# A minibinder on a β-strand of imidazolonepropionase

A phenylalanine on a β-strand is the landmark of this site on bacterial imidazolonepropionase. The starting design, a 66-residue minibinder, gathers several side chains around it and pairs its own third strand with that target strand. All structures and outcomes here come from computation, and none has been measured experimentally.

Target sequence: MAERGGGIRSTVRKTRAASEEELLTQTKKHASWFLKGGTTTVEAKSGYGLTMDDELKILRVIRRLNKETPVEFVPTFLGAHAIPDEFRNAPEQYVALVIHKMLPRVVEEQLAESCDVFCERGYFDITESEKVLRAAQEYGLRLRMHVDQLTNSGGAFLAARLRAATADHLEQVNAAEIAALAETGVQPVLLPGSVYSLGKTRYPPAREMIEAGLAVVLATDFNPGSSPTPSMPMILSLAATQMKMTPAECVTAATINAAYSLNRGDKIGSLESGKLANFALYDCADYREIAYYFGVLQTHSVYVRGEQIL

Starting binder: MKISVYDLNKELDLDMKKGDPESIDETAEKIEKFLGGFLSKEELKKILKDVDDDDDDDLDILIIAT

Modelled complex:
């Protein structure tokens, strides 16, 4: 699957066809894969339903995962992921559905902490993205954006103007946008697995971001279309080799910086007294080995709230 | 800066003897103090017992916050 758009549509069809129970079974399997890689907290996004009922179905599955697995899932509403085929000739009507129908129900049922939008050429432009995000902001949701993945569309400037919590992807970001993100405290979330899986060669400019003082986050972007890996260790390997992040920067980006991006920095992400005892033990002599031995899972055991889960 | 990772063997020069409950107790006390109470001594003893019961001959312990 070479294009993100093609993967989204295929996944939408499968997701709409699946029952809530089928999705739950599949995602419990995925939760176990995250644990094997040493991950205990995951941001989970909707965006593969693209109807009122199917977006809520996805978010309700995420809510059940929190109750039925030891992994904490932090839910993000991404109804603005793509224009579904039934709205191909009336994209403004889909945007209205997201804003006026989906968002109120997501908030009423307390199904998400954040709202995200795919701001990209051929998806949601700056105007549409701002409409969705300002509506979400009025409901008190945290803001996130997928921006500048395939083209530089100015999405990172919008993220900065809105003071979003995160700006995700950023493969095509420029220096002026990096400066704007730094000035406004937006955290870049870098997703090298998608670059790797799609056979692309341009990775986000992590060195420039770190040197500008940005608190960089690394994530799997786990999805069947463009990043079919749940392994944060694999992501660290890509970050170290393809984005020239040091091993220490990689670990920081996957732990404390990630925790802050999820509004969890006071509870997880570091080995400090008073935080939750969420941690993993690795059978290795040197933390640099995690990124070095790509494609290998070195996890020995995983603990959540002091209880051994793996 | 907040610390997310330690190589405990290198930081503390640990020499835990396999199958020795007193050695586990001493090691847990060292780690508890080093981590500033992030884990209690009793939690650490349970963790170290599990590591000790593993058939791995390696006592290198890398801890990473999640």

The landmark is Phe279. Residues numbered above 66 belong to the target, and lower numbers are the binder's unless stated otherwise. Each trial is compared with the parent, meaning the best design so far.

## The paired strand and the binder's first strand

Trial 1 is Ile61→Leu/Leu62→Thr. Ile61 grazes Leu281, Tyr282 and Cys284, while Leu62 pairs backbones with Tyr282 and packs against it, Cys284, Tyr287 and Ile290. The combination is predicted to stabilize the complex and becomes the parent. Leu61 stays peripheral, but Thr62 adds hydrogen bonds to the Cys284 backbone. Longer strand pairing may explain the gain, though neither replacement is tested alone.

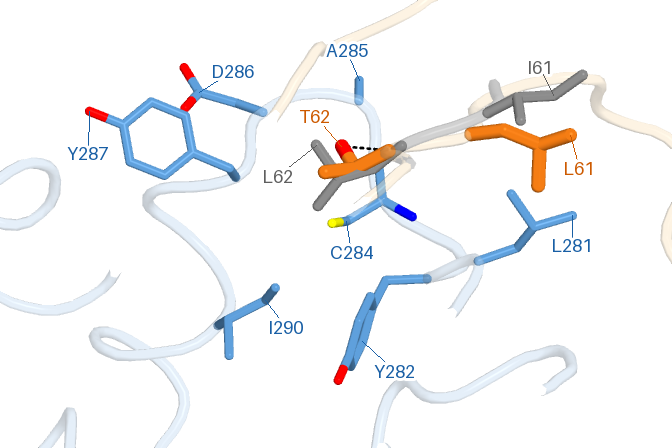
Leu62→Thr and Ile61→Leu beside Tyr282, Cys284 and Tyr287, with old side chains gray, new ones orange and target residues blue. The close-ups each come from a single predicted structure, whose polar contacts are dashed; the description keeps to bonds found in a majority of the models.

Trial 2 makes Ser4→Pro/Lys10→Glu. Ser4 hydrogen-bonds to Thr255 and the Gly269 backbone, and Lys10 forms a salt bridge with Asp286, near Arg288. The prediction is a less stable complex. Pro4 rests on Thr255 and Ser270 without those hydrogen bonds, and Glu10 has no lasting contact. Either loss could matter, as could proline's poor fit in a strand.

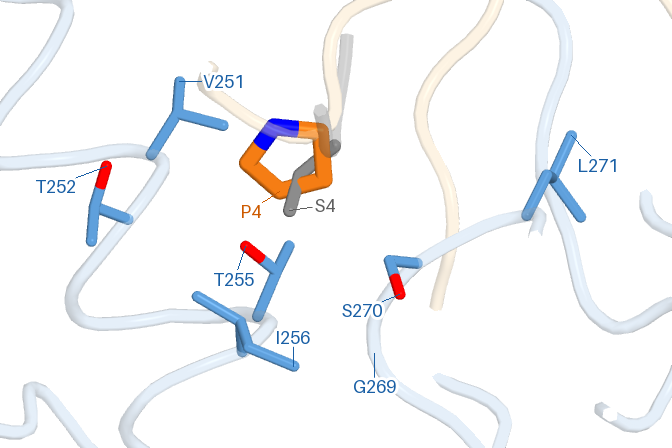
Ser4→Pro near Thr255, Gly269 and Ser270.

Trial 3 tests Asp7→Asn. Asp7 lies against Ala285, Asp286 and Tyr287, hydrogen-bonding to the Tyr287 backbone. This replacement is predicted to stabilize the complex greatly, and it is carried forward. The first strand rearranges: Asn7 packs on Leu271 and bonds to its backbone, Tyr6 reaches Val251 and Tyr287, and Ser4 leaves Thr255. Removing a negative charge beside Asp286 probably helps, as may the new arrangement.

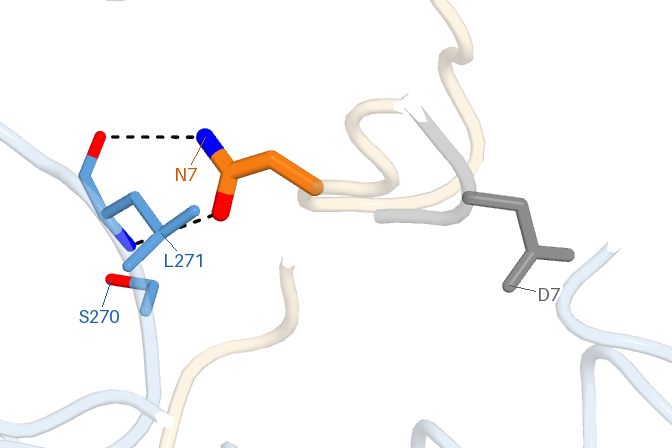
Asp7→Asn near Ser270 and Leu271, with the old binder superimposed on the new pose.

## The Ser273 loop and the area around Tyr287

In trial 4, Gly37→Phe changes a loop residue that only brushes Ser273. A large destabilization is predicted. Phe37 gains no real contact, while neighboring Phe38 loses Phe279. The contacts explain little, but the loop may need a backbone shape that glycine adopts easily.

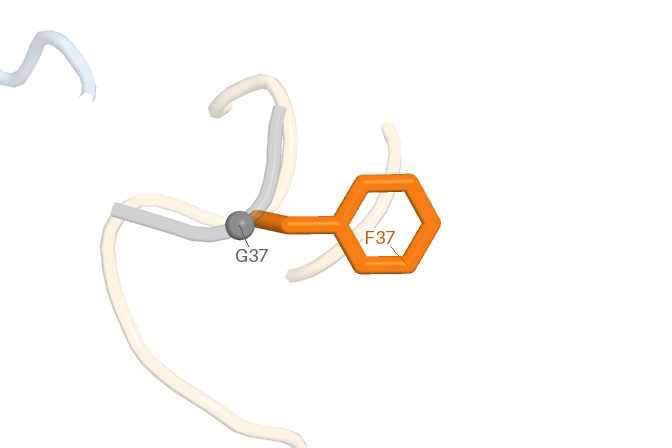
Gly37→Phe, with no target residue close enough to be drawn.

Trial 5 is Thr62→Met. In this parent, Thr62 pairs with Tyr282 and Cys284, bonds to the Cys284 and Asp286 backbones, and packs on Cys284 and Tyr287. Predicted stability is essentially unchanged, so threonine stays. Met62 keeps the Tyr282 pairing and lies against Cys284, Asp286 and Tyr287, so packing may offset the lost hydrogen bonds.

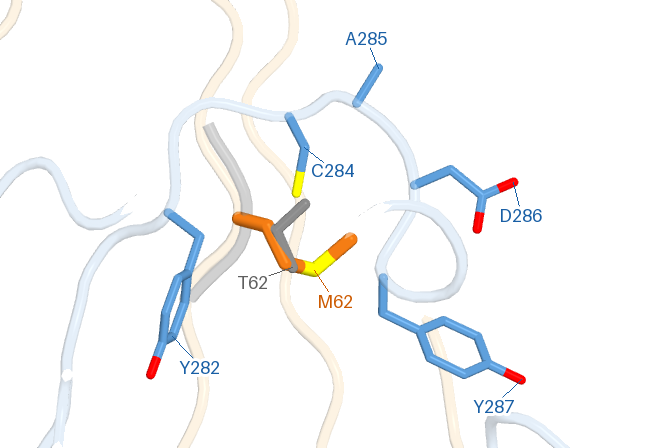
Thr62→Met beside Cys284, Asp286 and Tyr287.

Trial 6 combines Ser4→Ile/Ala65→Leu. Ser4 now just skims Ala285, whereas Ala65 sits against Gly269, Ser270 and Leu271. Together they are predicted to destabilize the complex severely. Ile4 remains marginal, Leu65 extends to Thr255, and Leu61 loses its backbone pairing with Cys284. Crowding at 65 could be displacing the strand, although Ile4 cannot be cleared.

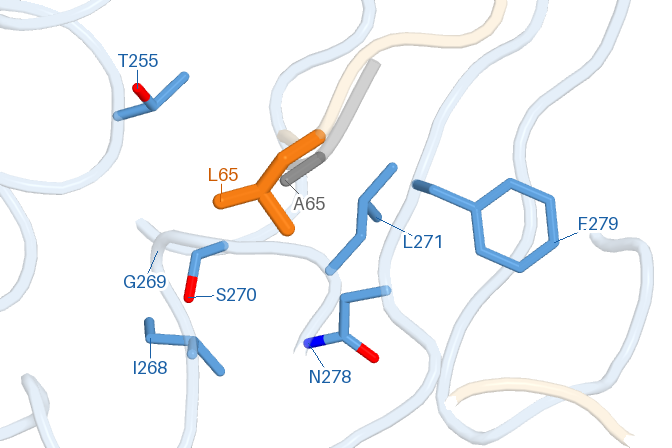
Ala65→Leu among Thr255, Gly269, Ser270 and Leu271.

Trial 7, Tyr6→Phe, removes the hydroxyl from a ring that packs on Val251 and Tyr287. The modelled complex is about as stable as before, and the parent stands. Phe6 keeps both contacts and adds Ala248, suggesting that the ring does the work.

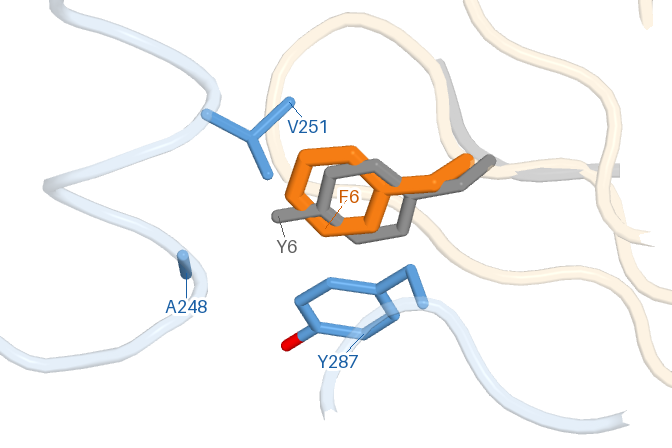
Tyr6→Phe near Ala248, Val251 and Tyr287.

## Around Leu281 and His300

Trial 8 introduces Leu8→Met/Ile47→Phe/Leu61→Ala. Leu8 touches Ile256, Ser270 and Glu272, and Ile47 touches Phe279 and Tyr303. Leu61 packs on Leu281 and His300 and pairs with Cys284. The set is predicted to destabilize the complex sharply. Met8 loses Glu272, Phe47 adds Leu281, and Ala61 retains only Leu281. Lost packing at 61 is a plausible cause, but so is the bulk of Phe47.

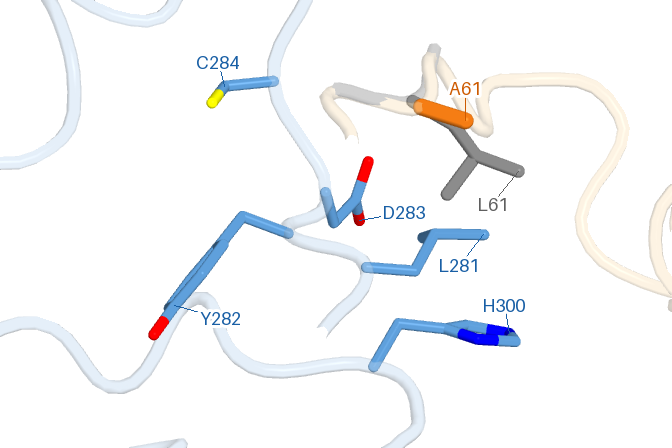
Leu61→Ala near Leu281, Cys284 and His300.

Trial 9 is Ser4→Gln/Asp58→Asn/Leu61→Ile. Ser4 is barely in reach of Ala285, Asp58 has no stable contact, and Leu61 meets Leu281, Cys284 and His300. A more stable complex is predicted, making this the new parent. Gln4 hydrogen-bonds to Asp286 and the Tyr287 backbone, Ile61 keeps leucine's contacts, and Asn58 stays off the target. Glutamine's reach is an appealing explanation, though reduced negative charge or isoleucine's preference for strands could contribute.

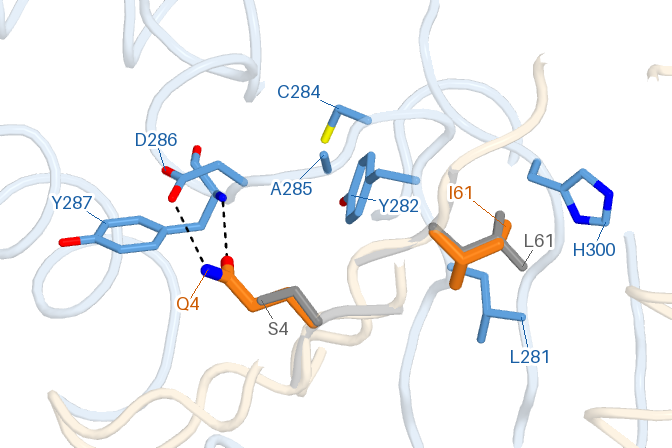
Leu61→Ile and Ser4→Gln with Leu281, Asp286, Tyr287 and His300.

## The Leu271 loop and its neighbors

Trial 10 makes Asn7→Tyr/Gly36→Asp/Gly37→Ala. Asn7 packs and hydrogen-bonds at Leu271, the Gly36 backbone bonds to Ser273, and Gly37 grazes that serine. The predicted destabilization is large. No reliable pose emerges, so the new contacts are unknown. Losing both glycines may strain the loop, consistent with trial 4, but Tyr7 could also be responsible.

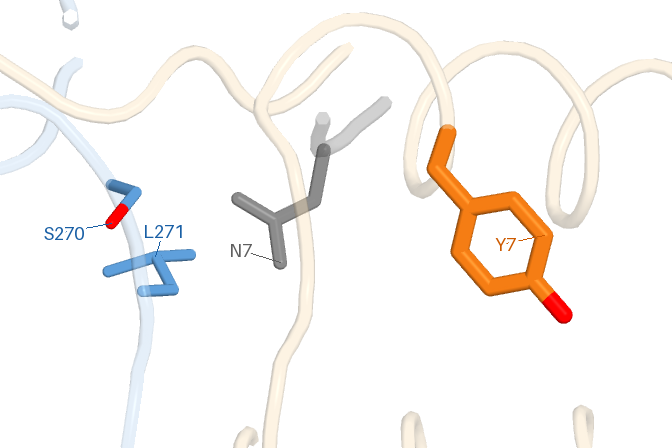
Asn7→Tyr near Ser270 and Leu271.

Trial 11 pairs Ile61→Leu/Ala65→Asn. Ile61 contacts Leu281, Cys284 and His300, and Ala65 nestles against Gly269, Ser270 and Leu271. These replacements are predicted to destabilize the complex. Leu61 keeps the same partners, and Asn65 adds Thr255 and a bond to the Gly269 backbone, while Gln4 loses its bond to Asp286. Position 65 may again be short of room, though the return to Leu61 confounds that reading.

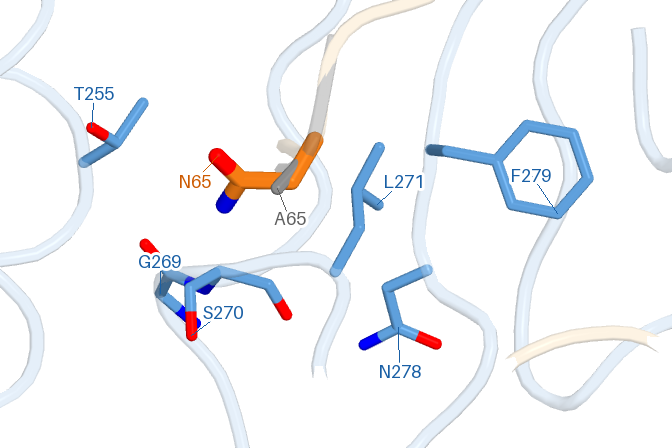
Ala65→Asn near Thr255, Gly269 and Leu271.

In trial 12, Asn7→His/Ile47→Met alters the residue bonded to Leu271 and the one packed on Phe279 and Tyr303. Computed stability hardly moves, and neither is kept. His7 preserves the bond to the Leu271 backbone and adds Ser270 and Glu272, while Met47 adds Leu281. Both seem able to fill their predecessors' roles.

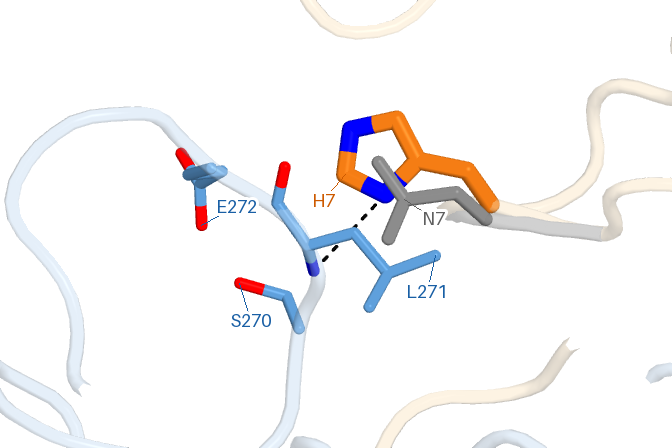
Asn7→His beside Ser270, Leu271 and Glu272.

## Along the paired strand and its flanks

Trial 13 is Tyr6→Phe/Ile64→Leu. Tyr6 rests on Val251 and Tyr287, and Ile64 pairs with Ala280 and packs on Tyr282. No appreciable change in stability is predicted, so the parent remains. Phe6 again adds Ala248, and Leu64 reproduces isoleucine's contacts, suggesting that either branching pattern fits.

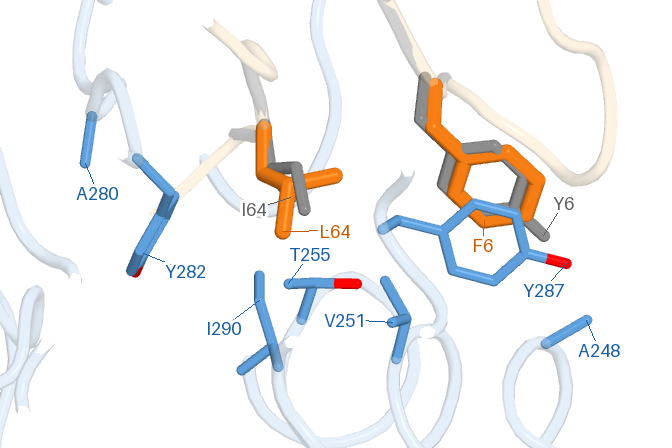
Ile64→Leu and Tyr6→Phe with Val251, Ala280, Tyr282 and Tyr287.

Trial 14 tests Asp54→Ser at a loop residue that hydrogen-bonds to His300. The outcome is predicted to be neutral, and Asp54 stays. Ser54 has no persistent contact, so that bond probably contributes little.

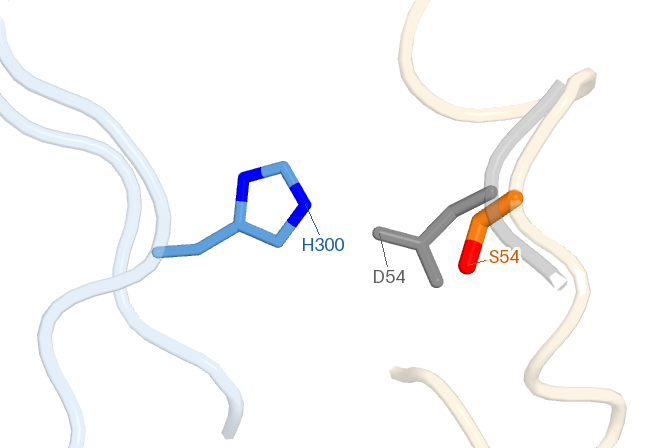
Asp54→Ser near His300.

Trial 15 brings Phe38→Lys/Leu59→Val/Thr66→Ser. Phe38 covers Leu271, Glu272, Lys275, Leu276 and Ala277, and Leu59 touches Asp283 and His300. Thr66 packs on Phe279 and Ala280 and hydrogen-bonds with Asn278, Phe279 and the target's Thr40. The trio is predicted to destabilize the complex. Lys38 bonds to the Lys275 backbone but loses Leu276, and Val59 barely reaches Asp283. Ser66 adds bonds to the backbone of target Gly38 and Thr40, but loses Ala280 and the bond to Phe279. All three give up packing, which may be the shared cost.

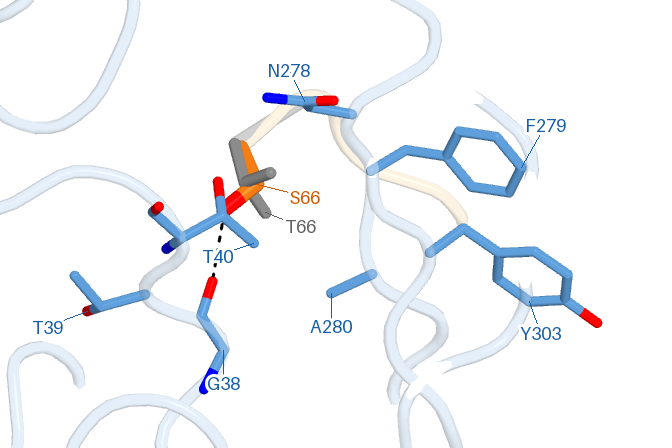
Thr66→Ser near the target's Gly38, Thr40, Asn278 and Phe279.

Trial 16 makes Asp60→Asn/Thr62→Val/Ile64→Leu. These residues pair with the backbones of Cys284, Tyr282 and Ala280, and Thr62 also bonds to the Asp286 backbone and packs on Tyr287. Predicted stability stays level, leaving the parent in place. All the strand pairing survives, and Val62 trades threonine's extra hydrogen bonds for packing on Ala285 and Asp286. As with methionine, the hydroxyl appears dispensable when packing replaces it.

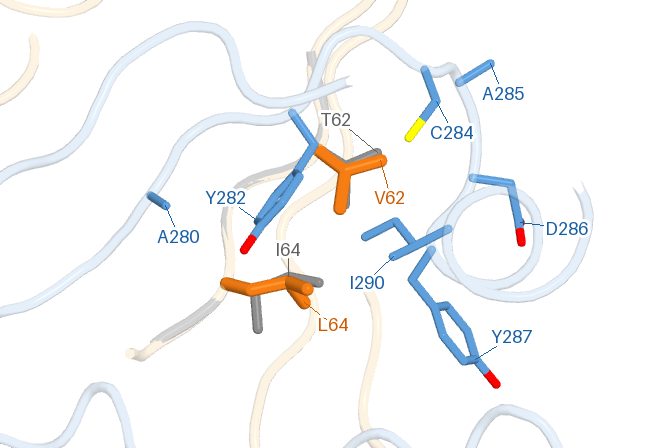
Thr62→Val and Ile64→Leu along Ala280, Tyr282, Cys284 and Tyr287.

Trial 17 is Leu59→Asn/Asp60→Asn/Thr62→Ser. Leu59 lies on Asp283 and His300, Asp60 on Cys284 and Ala285, and Thr62 on Cys284 and Tyr287. This time the prediction is destabilization. Asn59 leaves the target, Asn60 keeps its pairing with Cys284, and Ser62 keeps the hydrogen bonds but loses the packing. Since Asn60 was tolerated in trial 16, lost packing at 59 or 62 is the likelier cause.

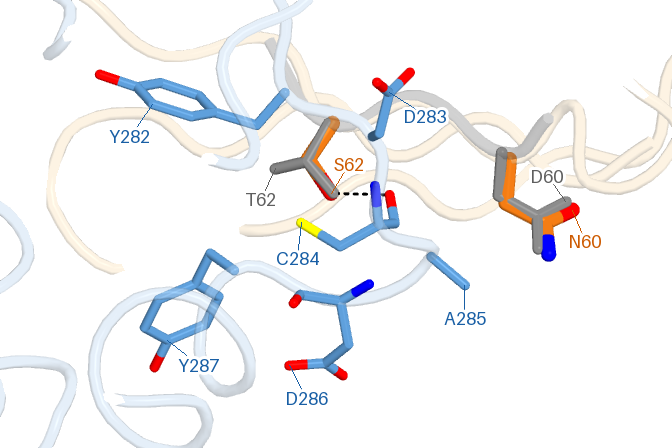
Thr62→Ser and Asp60→Asn near Cys284, Ala285, Asp286 and Tyr287.

## The interface as a whole

The best design is the one from trial 9. It differs from the start by Ser4→Gln/Asp7→Asn/Asp58→Asn/Leu62→Thr, with position 61 back at isoleucine. Its interface is modelled with confidence, and it is predicted to form a much more stable complex than the starting design.

Final binder: MKIQVYNLNKELDLDMKKGDPESIDETAEKIEKFLGGFLSKEELKKILKDVDDDDDDNLDITIIAT

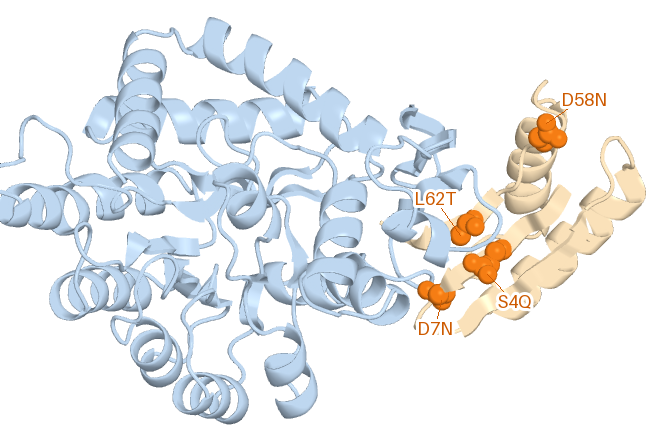
The final complex, with the target pale blue, the binder pale orange and side chains that differ from the start as orange spheres.

The predictions favor a binder whose residues 60 to 66 pair with the target backbone from Asn278 to Cys284 and pack against it. That means isoleucine or leucine at 61 and 64, and threonine, valine or methionine at 62. Leu39, Ile47, Ile63 and Thr66 surround Phe279, though 39 and 63 were never varied. Phe38 and Leu59 look worth keeping, on evidence from combined replacements only.

On the first strand, the predictions favor an aromatic ring at 6 against Val251 and Tyr287, and probably glutamine at 4 to reach Asp286. The clearest isolated gain is asparagine in place of aspartate at 7, where it bonds to the Leu271 backbone and histidine also seems acceptable. The predictions argue against that aspartate and against replacing Gly37. More tentatively, they disfavor enlarging Ala65 or trimming away the packing at 59, 61 and 62.